Editing a nanobody against UPF0102 protein NSCAC_1430

The target, from Candidatus Nitrosacidococcus tergens, had this sequence: MNKNMNKGIQAEQLACDYLLAYGLSLIQRNYRCPYGEIDLIMEDRDSLIFIEVRYRTHNSFGSALESITTIKQHKIITTAQHYLHKMERIDKPCRFDAIGITPKQGGNSRIIWLVNAFQLN

The starting nanobody (VHH) had this sequence: EVQLVESGGGLVQAGGFLRLSCELRGSTIDGYMMAWFRQAPGKEREFVAGMLYIPYYAEFVKGRFTISRDNAKSTVYLQMSSLKPEDTAIYFCARSNQLGLWRRSGAYDYWGRGTQVTVSS

Computed backbone of the complex, before any changes:
Amino acid sequence: MNKNMNKGIQAEQLACDYLLAYGLSLIQRNYRCPYGEIDLIMEDRDSLIFIEVRYRTHNSFGSALESITTIKQHKIITTAQHYLHKMERIDKPCRFDAIGITPKQGGNSRIIWLVNAFQLN
Amino acid sequence: EVQLVESGGGLVQAGGFLRLSCELRGSTIDGYMMAWFRQAPGKEREFVAGMLYIPYYAEFVKGRFTISRDNAKSTVYLQMSSLKPEDTAIYFCARSNQLGLWRRSGAYDYWGRGTQVTVSS
Repeated sequence: MNKNMNKGIQAEQLACDYLLAYGLSLIQRNYRCPYGEIDLIMEDRDSLIFIEVRYRTHNSFGSALESITTIKQHKIITTAQHYLHKMERIDKPCRFDAIGITPKQGGNSRIIWLVNAFQLN
Repeated sequence: EVQLVESGGGLVQAGGFLRLSCELRGSTIDGYMMAWFRQAPGKEREFVAGMLYIPYYAEFVKGRFTISRDNAKSTVYLQMSSLKPEDTAIYFCARSNQLGLWRRSGAYDYWGRGTQVTVSS
């Protein structure tokens, strides 16, 4: 396995495992609708959490924490709206988090979790 | 000071039409959840329609009402058609910065004073 798609799948799995270890529960991965896609949908006690996973190589050292663009935020928010409507039974507060993953020499990745990475504006 | 001002209510015959408007003064609706609620005498306030980027409706609407918004005018509309006597209520406009719980009145921070809609048989 040797393409950017494989690194993205590995990054998403790392993010999922990281968040599970911190006590979140997985609801769904890669939710898609005509408006966009959400990488991870998880639950933390009473809150529903929509998670964007970002994988960066070396050239953006520290930039895995870069703000998600307004265009991307709009797509994620609209997809979350679609999810909440389609499921009808989700009556919970929700938030948008980001996980940044940067590969590190020595085999381990650096993982940064941004709670409330963006909000309705 | 943030202020929501509803207009367009009135008395109309069953089967008739009304267009409600809600202008936000002192702030923006762009990027915020906007909704219409209604309250009939002796009943609890109930969700009618809401919109952030795509519209959502209460089940009882059944295609009779259309919510829309004009961000440049900071205005939200409710186009009402095929009106029934049971639609008689005070209609309120509301804004929220929360995506979840969008059918619950408690999720909304700003409310208008309401506009009366009366549908005669």

Residues are numbered sequentially along each chain, without an antibody numbering scheme. All structures and binding effects described here were computed, and none was measured.

The site combined a helical stretch of the target, H74 to H85, with nearby loops. In the binder's CDR2, L52, Y53, I54 and Y56 lay along that stretch, reaching target Y35 and L120 as well. In CDR3, L99 rested on target A80, Q81 and L84, while L101 and R104 met the target's D91 to P93 loop, where R104 formed a salt bridge with D91. In CDR1, G31 and Y32 touched target N121. Each candidate was made from the running best and compared with it.

Candidate 1. I54L/L99F/L101A was computed to be favorable and became the running best. Binder F99 kept the leucine's contacts and also reached target F50, I77, C94, F96 and L120, with a backbone hydrogen bond to C94. An aromatic ring plausibly filled this largely hydrophobic pocket better. Binder L54 added packing on target H82 and a backbone hydrogen bond to Q81. Binder A101 gave up side-chain packing on the target loop but bonded backbone to backbone with I90 and K92. Since the edits arrived together, none could take sole credit.

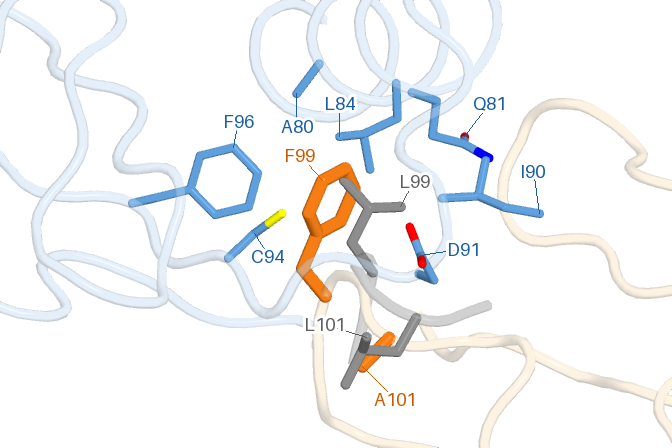
L99F and L101A near target Q81, L84, I90 and F96, with old side chains in gray, new ones in orange and target residues in blue. Here and below, any dashes link polar atoms that lie close in one sampled model; the discussion ignores those that don't recur across predictions.

Candidate 2. With L54I/F99L, predicted affinity was lower, and the running best stayed. This reversed the earlier edits at 54 and 99 while keeping A101. Binder I54 lost target Q81 and H82, and L99 retreated to A80, Q81 and L84. Leucine at 54, phenylalanine at 99 or both therefore appeared to contribute something that A101 alone could not supply.

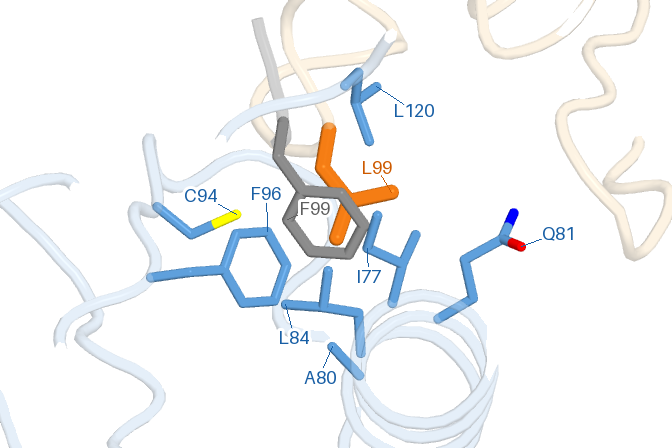
F99L beside target I77, L84, C94, F96 and L120.

Candidate 3. Y56N left predicted affinity about the same and was not kept. The binder's tyrosine had packed on target Q81, H85 and I90 and hydrogen-bonded to the Q81 backbone. Asparagine still touched I90 and bonded to H85 instead, so a new polar contact may have offset the loss of the ring.

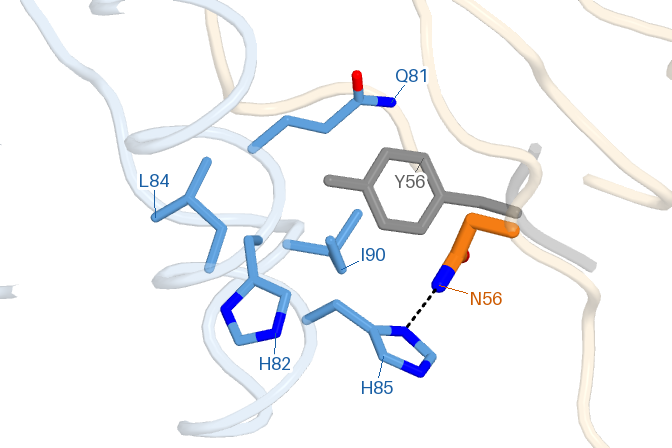
Y56N among target Q81, H85 and I90.

Candidate 4. P55L was computed to be favorable and was carried forward. Neither residue at this CDR2 position made steady contact with the target, but neighboring binder Y56 gained a hydrogen bond to target Q81. Proline restricts the backbone, so removing it may have let the loop settle differently, although the contacts did not establish this.

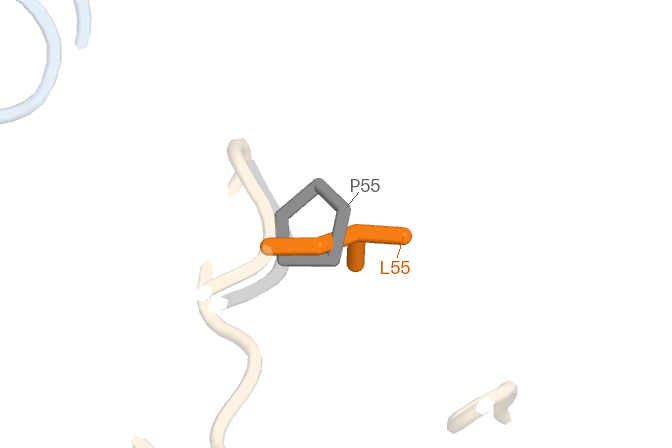
P55L, with no target residue close enough to be drawn.

Candidate 5. W102I was computed to be roughly neutral, leaving the running best in place. Isoleucine kept this CDR3 position's backbone hydrogen bond to target I90 and packed on I90 in place of Q81. Binder Y56, F99 and A101 each lost hydrogen bonding, and the contacts did not explain why this cost so little.

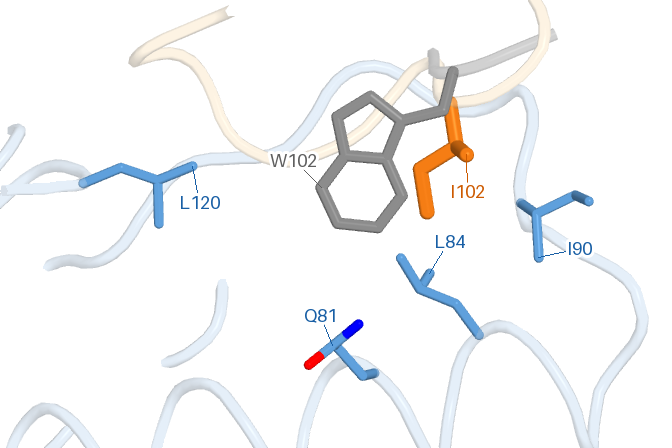
W102I near target Q81, L84 and I90.

Candidate 6. Predicted affinity was much lower for Y32D/Y56R/G100P, which was discarded. No binding arrangement could be modelled reliably. Binder Y32 had packed on target N121, Y56 had engaged Q81, H85 and I90, and G100 had lain close to the target loop. Replacing aromatic rings with charges could have hurt, as could stiffening CDR3 with proline, but these effects could not be separated.

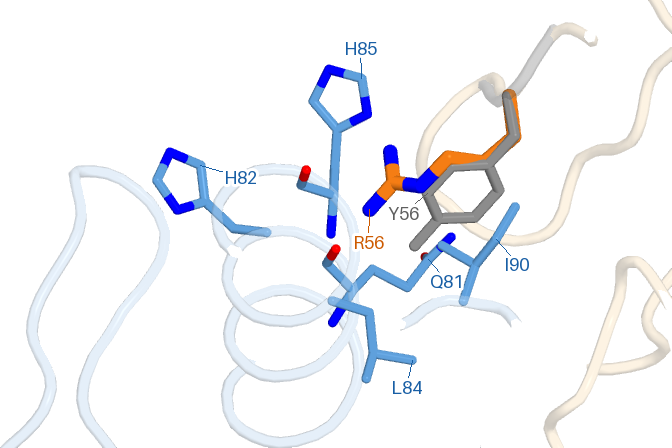
Y56R near target Q81, H85 and I90, with the variant laid onto the earlier design's pose.

Candidate 7. Y53L/F99V/A101R was computed to be strongly unfavorable and was dropped. The binder's placement became uncertain, so no new contacts could be read. Binder Y53 had covered target H74, I77 and T78, and F99 had occupied the pocket, which the smaller replacements may have been unable to do. Arginine also added bulk and charge where binder A101 had bonded to the target's backbone.

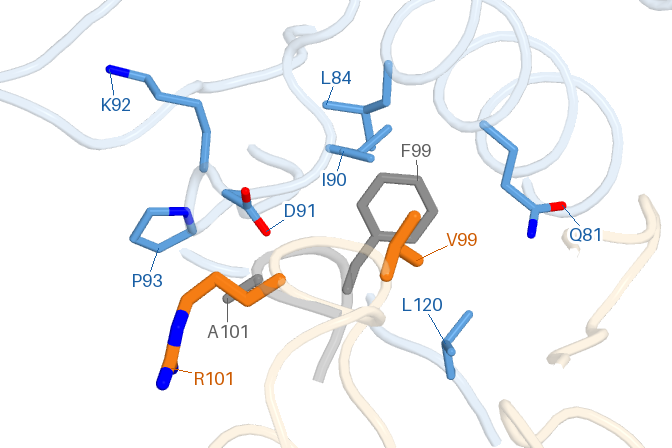
F99V and A101R with target Q81, L84, I90, D91 and L120.

Candidate 8. M33I/A107S gave higher predicted affinity and became the running best. In CDR1, methionine had only grazed target L120, whereas isoleucine packed against it, a natural pairing of aliphatic side chains. Binder position 107 had no steady target contact before or after. Elsewhere, binder W102 gained packing on target I90, R103 a backbone hydrogen bond to D91, and R104 packing on P93. Binder Y56 lost a hydrogen bond to target Q81, and F99 lost touch with F50. I33 offered the more direct explanation, but an indirect effect of S107 remained possible.

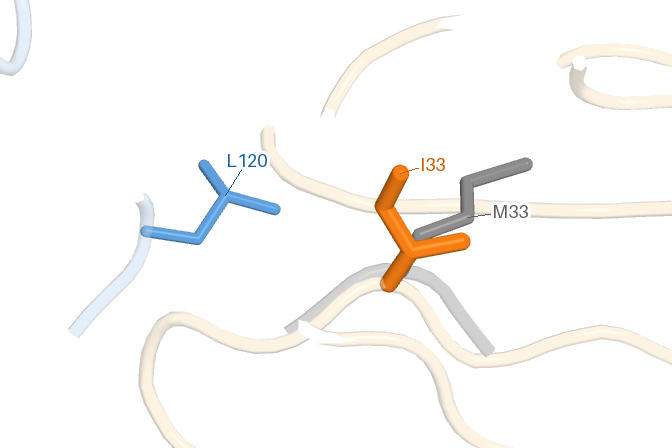
M33I next to target L120.

Candidate 9. W102L was computed to be strongly unfavorable and was not adopted. Leucine retained the backbone hydrogen bond to target I90 but lost the packing on Q81 and I90. Binder R104 also lost its salt bridge to target D46 and its contacts with D91 and P93. Tryptophan may have helped position the neighboring CDR3 residues. Size alone was an incomplete explanation, because isoleucine, which did pack on I90, had been tolerated in an earlier background.

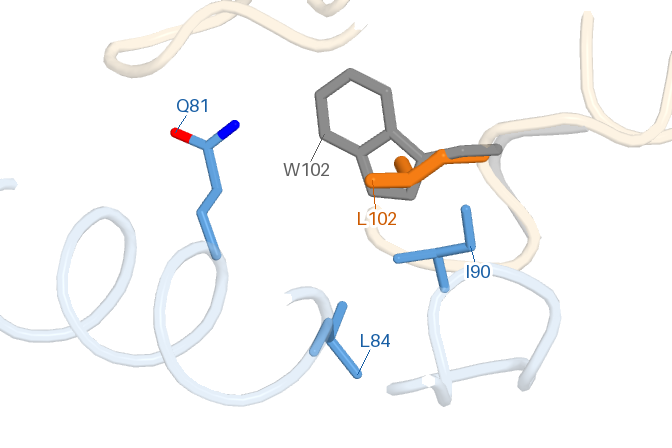
W102L beside target Q81, L84 and I90.

Candidate 10. For F99R/G100A/R103K, predicted affinity was far lower, and the running best was retained. The model gave no dependable complex. Placing arginine's charge in the hydrophobic pocket of binder F99 was a plausible cause. However, alanine also added a methyl group close to the target loop, and lysine might not have reproduced the hold of binder R103 on target I90 and D91.

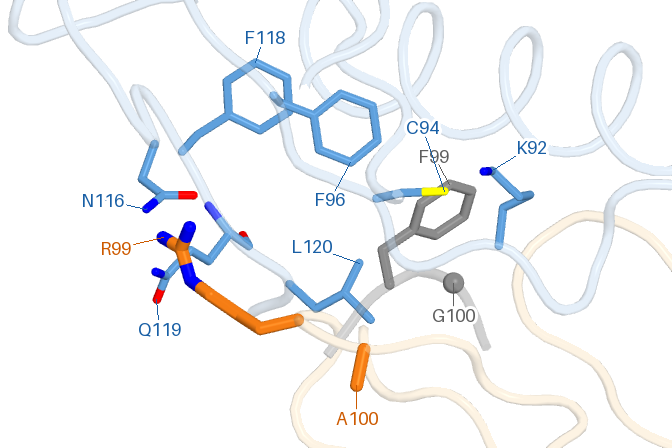
F99R and G100A near target K92, C94, F96 and L120, with the variant laid onto the earlier design's pose.

Candidate 11. G31V/F99N was computed to be highly unfavorable and was set aside. Here too the binder could not be placed with confidence. A small polar asparagine seemed a poor substitute for a ring lying against target I77, L84 and F96. Yet valine also replaced a flexible binder glycine near target L120 and N121, so either edit might have been responsible.

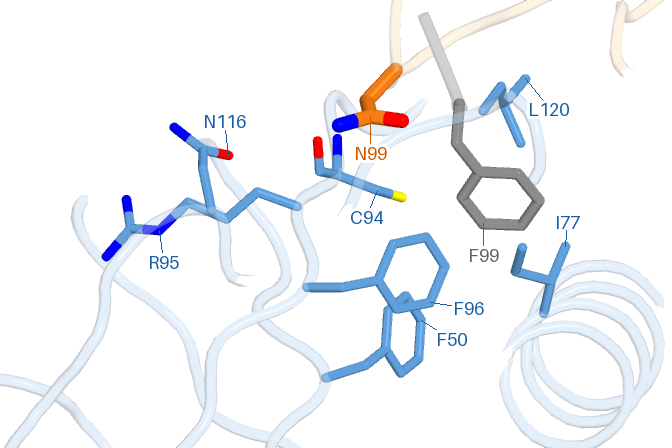
F99N near target I77, C94, F96 and L120, with the variant laid onto the earlier design's pose.

Candidate 12. Y32F/F99L/A101R lowered predicted affinity and was not carried forward. Binder F32 still packed on target N121. Binder R101 kept the backbone hydrogen bonds and added packing on target D91 and P93, while binder R104 lost its contacts with D46, D91 and P93, perhaps through competition for space. Binder L99 touched only target L84 and F96. An underfilled pocket and a displaced R104 were both plausible costs.

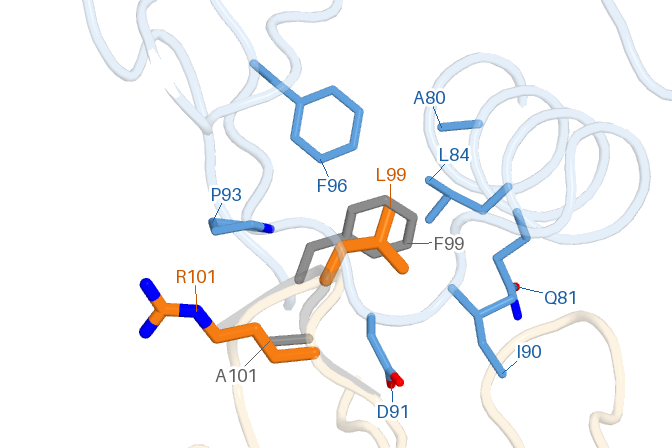
F99L and A101R with target L84, I90, D91, P93 and F96.

Candidate 13. Predicted affinity was essentially unchanged by T28P, so the running best stood. The binder's threonine had only brushed target N121, and proline made no steady contact. This edge of CDR1 apparently had little interaction to lose.

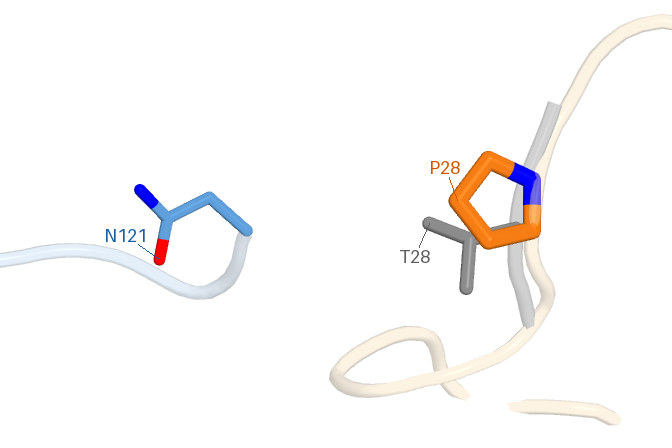
T28P near target N121.

Candidate 14. N97I was also computed to be about neutral and was not kept. Asparagine and isoleucine alike made only glancing contact with target L120. Extra hydrophobicity at this CDR3 position probably gained nothing because it produced no closer packing.

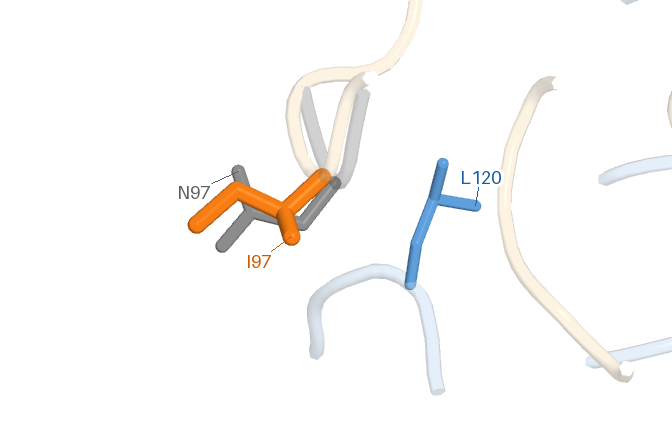
N97I near target L120.

Candidate 15. Y53I/L54E/Y56G gave much lower predicted affinity and was discarded. Binder I53 lost the tyrosine's packing on target H74, I77 and T78. Binder E54 hydrogen-bonded to target H74 and kept T78 but lost Y35, Q81 and H82, while G56 made no steady contact. Binder R104 also lost its salt bridge to target D46. Stripping so much CDR2 surface from the helix probably outweighed the new packing of binder F99 on target F50 and of W102 on L84.

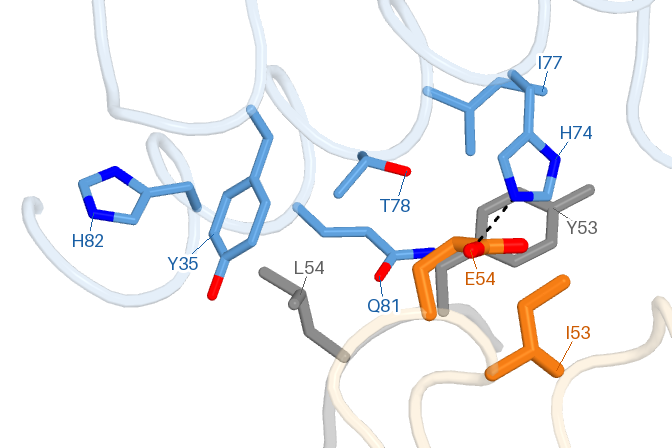
L54E and Y53I beside target Y35, H74, I77, T78, Q81 and H82.

Candidate 16. L54I/F99L, now in the later background, was computed to be strongly unfavorable and was again dropped. Binder I54 kept target Q81 and reached H85 but lost Y35, T78 and H82. Binder L99 lost target I77, C94 and L120. Binder Y53 and Y56 also shed helix contacts, and a new backbone hydrogen bond from binder N97 to target L120 evidently did not compensate. The repeat supported L54 and F99 as a pair without separating their contributions.

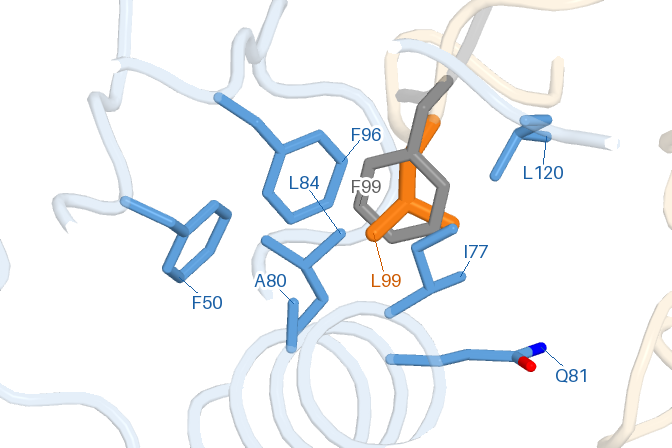
F99L among target I77, A80, L84, F96 and L120.

Candidate 17. With W102Y, predicted affinity was far lower, and the running best remained. Tyrosine kept the backbone hydrogen bond to target I90 but, like leucine, did not pack on Q81 or I90. Binder R103 and R104 lost their salt bridges to target D91 and D46, respectively. Aromatic character alone was apparently insufficient, and the fit against the target seemed to matter more.

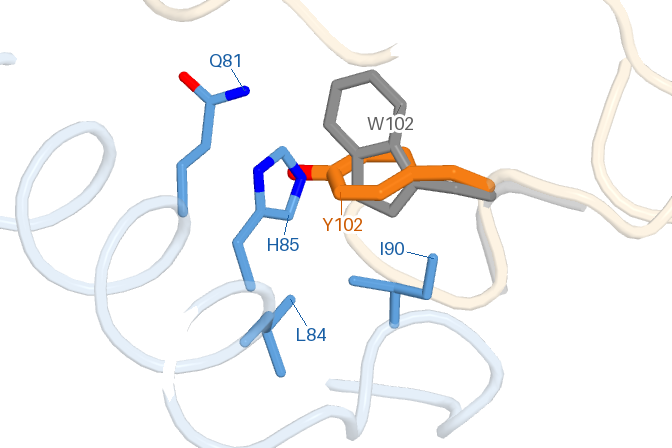
W102Y near target Q81, L84, H85 and I90.

Candidate 18. G31V alone was computed to be strongly unfavorable and was not kept. Valine made only marginal contact with target L120, yet distant CDR3 contacts disappeared: binder W102's packing on target I90, R103's backbone hydrogen bond to D91, and R104's salt bridge to D46. Glycine may have allowed a CDR1 conformation that seated the whole binder. This edit could also have accounted for the outcome of candidate 11, whatever F99N did.

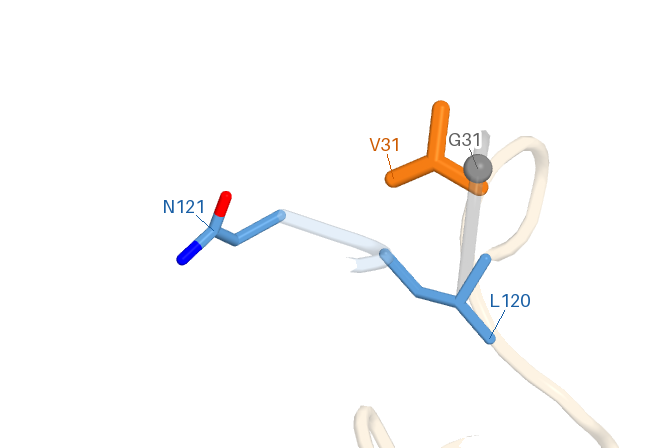
G31V beside target L120 and N121.

The overall best was candidate 8, which carried M33I/I54L/P55L/L99F/L101A/A107S. Its interface was modelled with confidence, and its predicted affinity was much higher than that of the starting design.

Its sequence was: EVQLVESGGGLVQAGGFLRLSCELRGSTIDGYIMAWFRQAPGKEREFVAGMLYLLYYAEFVKGRFTISRDNAKSTVYLQMSSLKPEDTAIYFCARSNQFGAWRRSGSYDYWGRGTQVTVSS

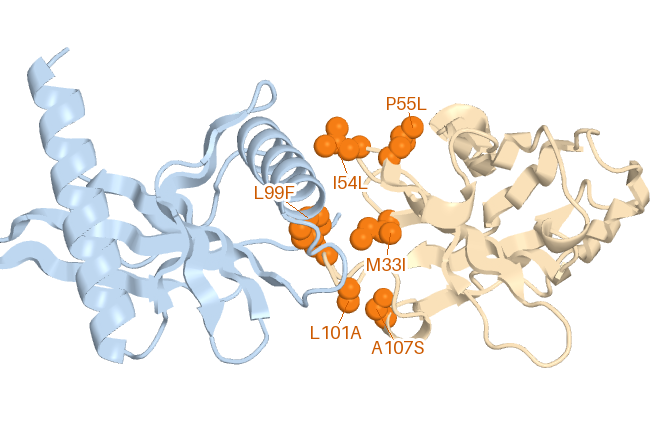
The whole final complex, with the target in pale blue, the binder in pale orange and side chains that differ from the start as orange spheres.

Against this target, the predictions favored a broad packed surface bordered by backbone hydrogen bonds and salt bridges. At its center, binder F99 placed an aromatic ring against target I77, A80, Q81, L84, C94, F96 and L120. Every candidate that replaced it had lower predicted affinity, although each also carried other edits. Along the target helix, the favored CDR2 had an aromatic Y53, leucine at 54 and leucine rather than proline at 55, while position 56 accepted tyrosine or asparagine.

At the target's I90 to P93 loop, the favored binder paired its backbone through A101 and W102, with positively charged R103 and R104 meeting target D91 and D46. Tryptophan was the safest choice at 102, where isoleucine was tolerated in an earlier design but leucine and tyrosine were costly in the final one. In CDR1, the predictions favored keeping G31, and the best design set a hydrophobic I33 against target L120. They argued against valine at 31, against combinations that put a smaller or charged residue at 99, and against removing CDR2's packing on the helix. The edits tried at the peripheral binder positions 28 and 97 offered no predicted gain.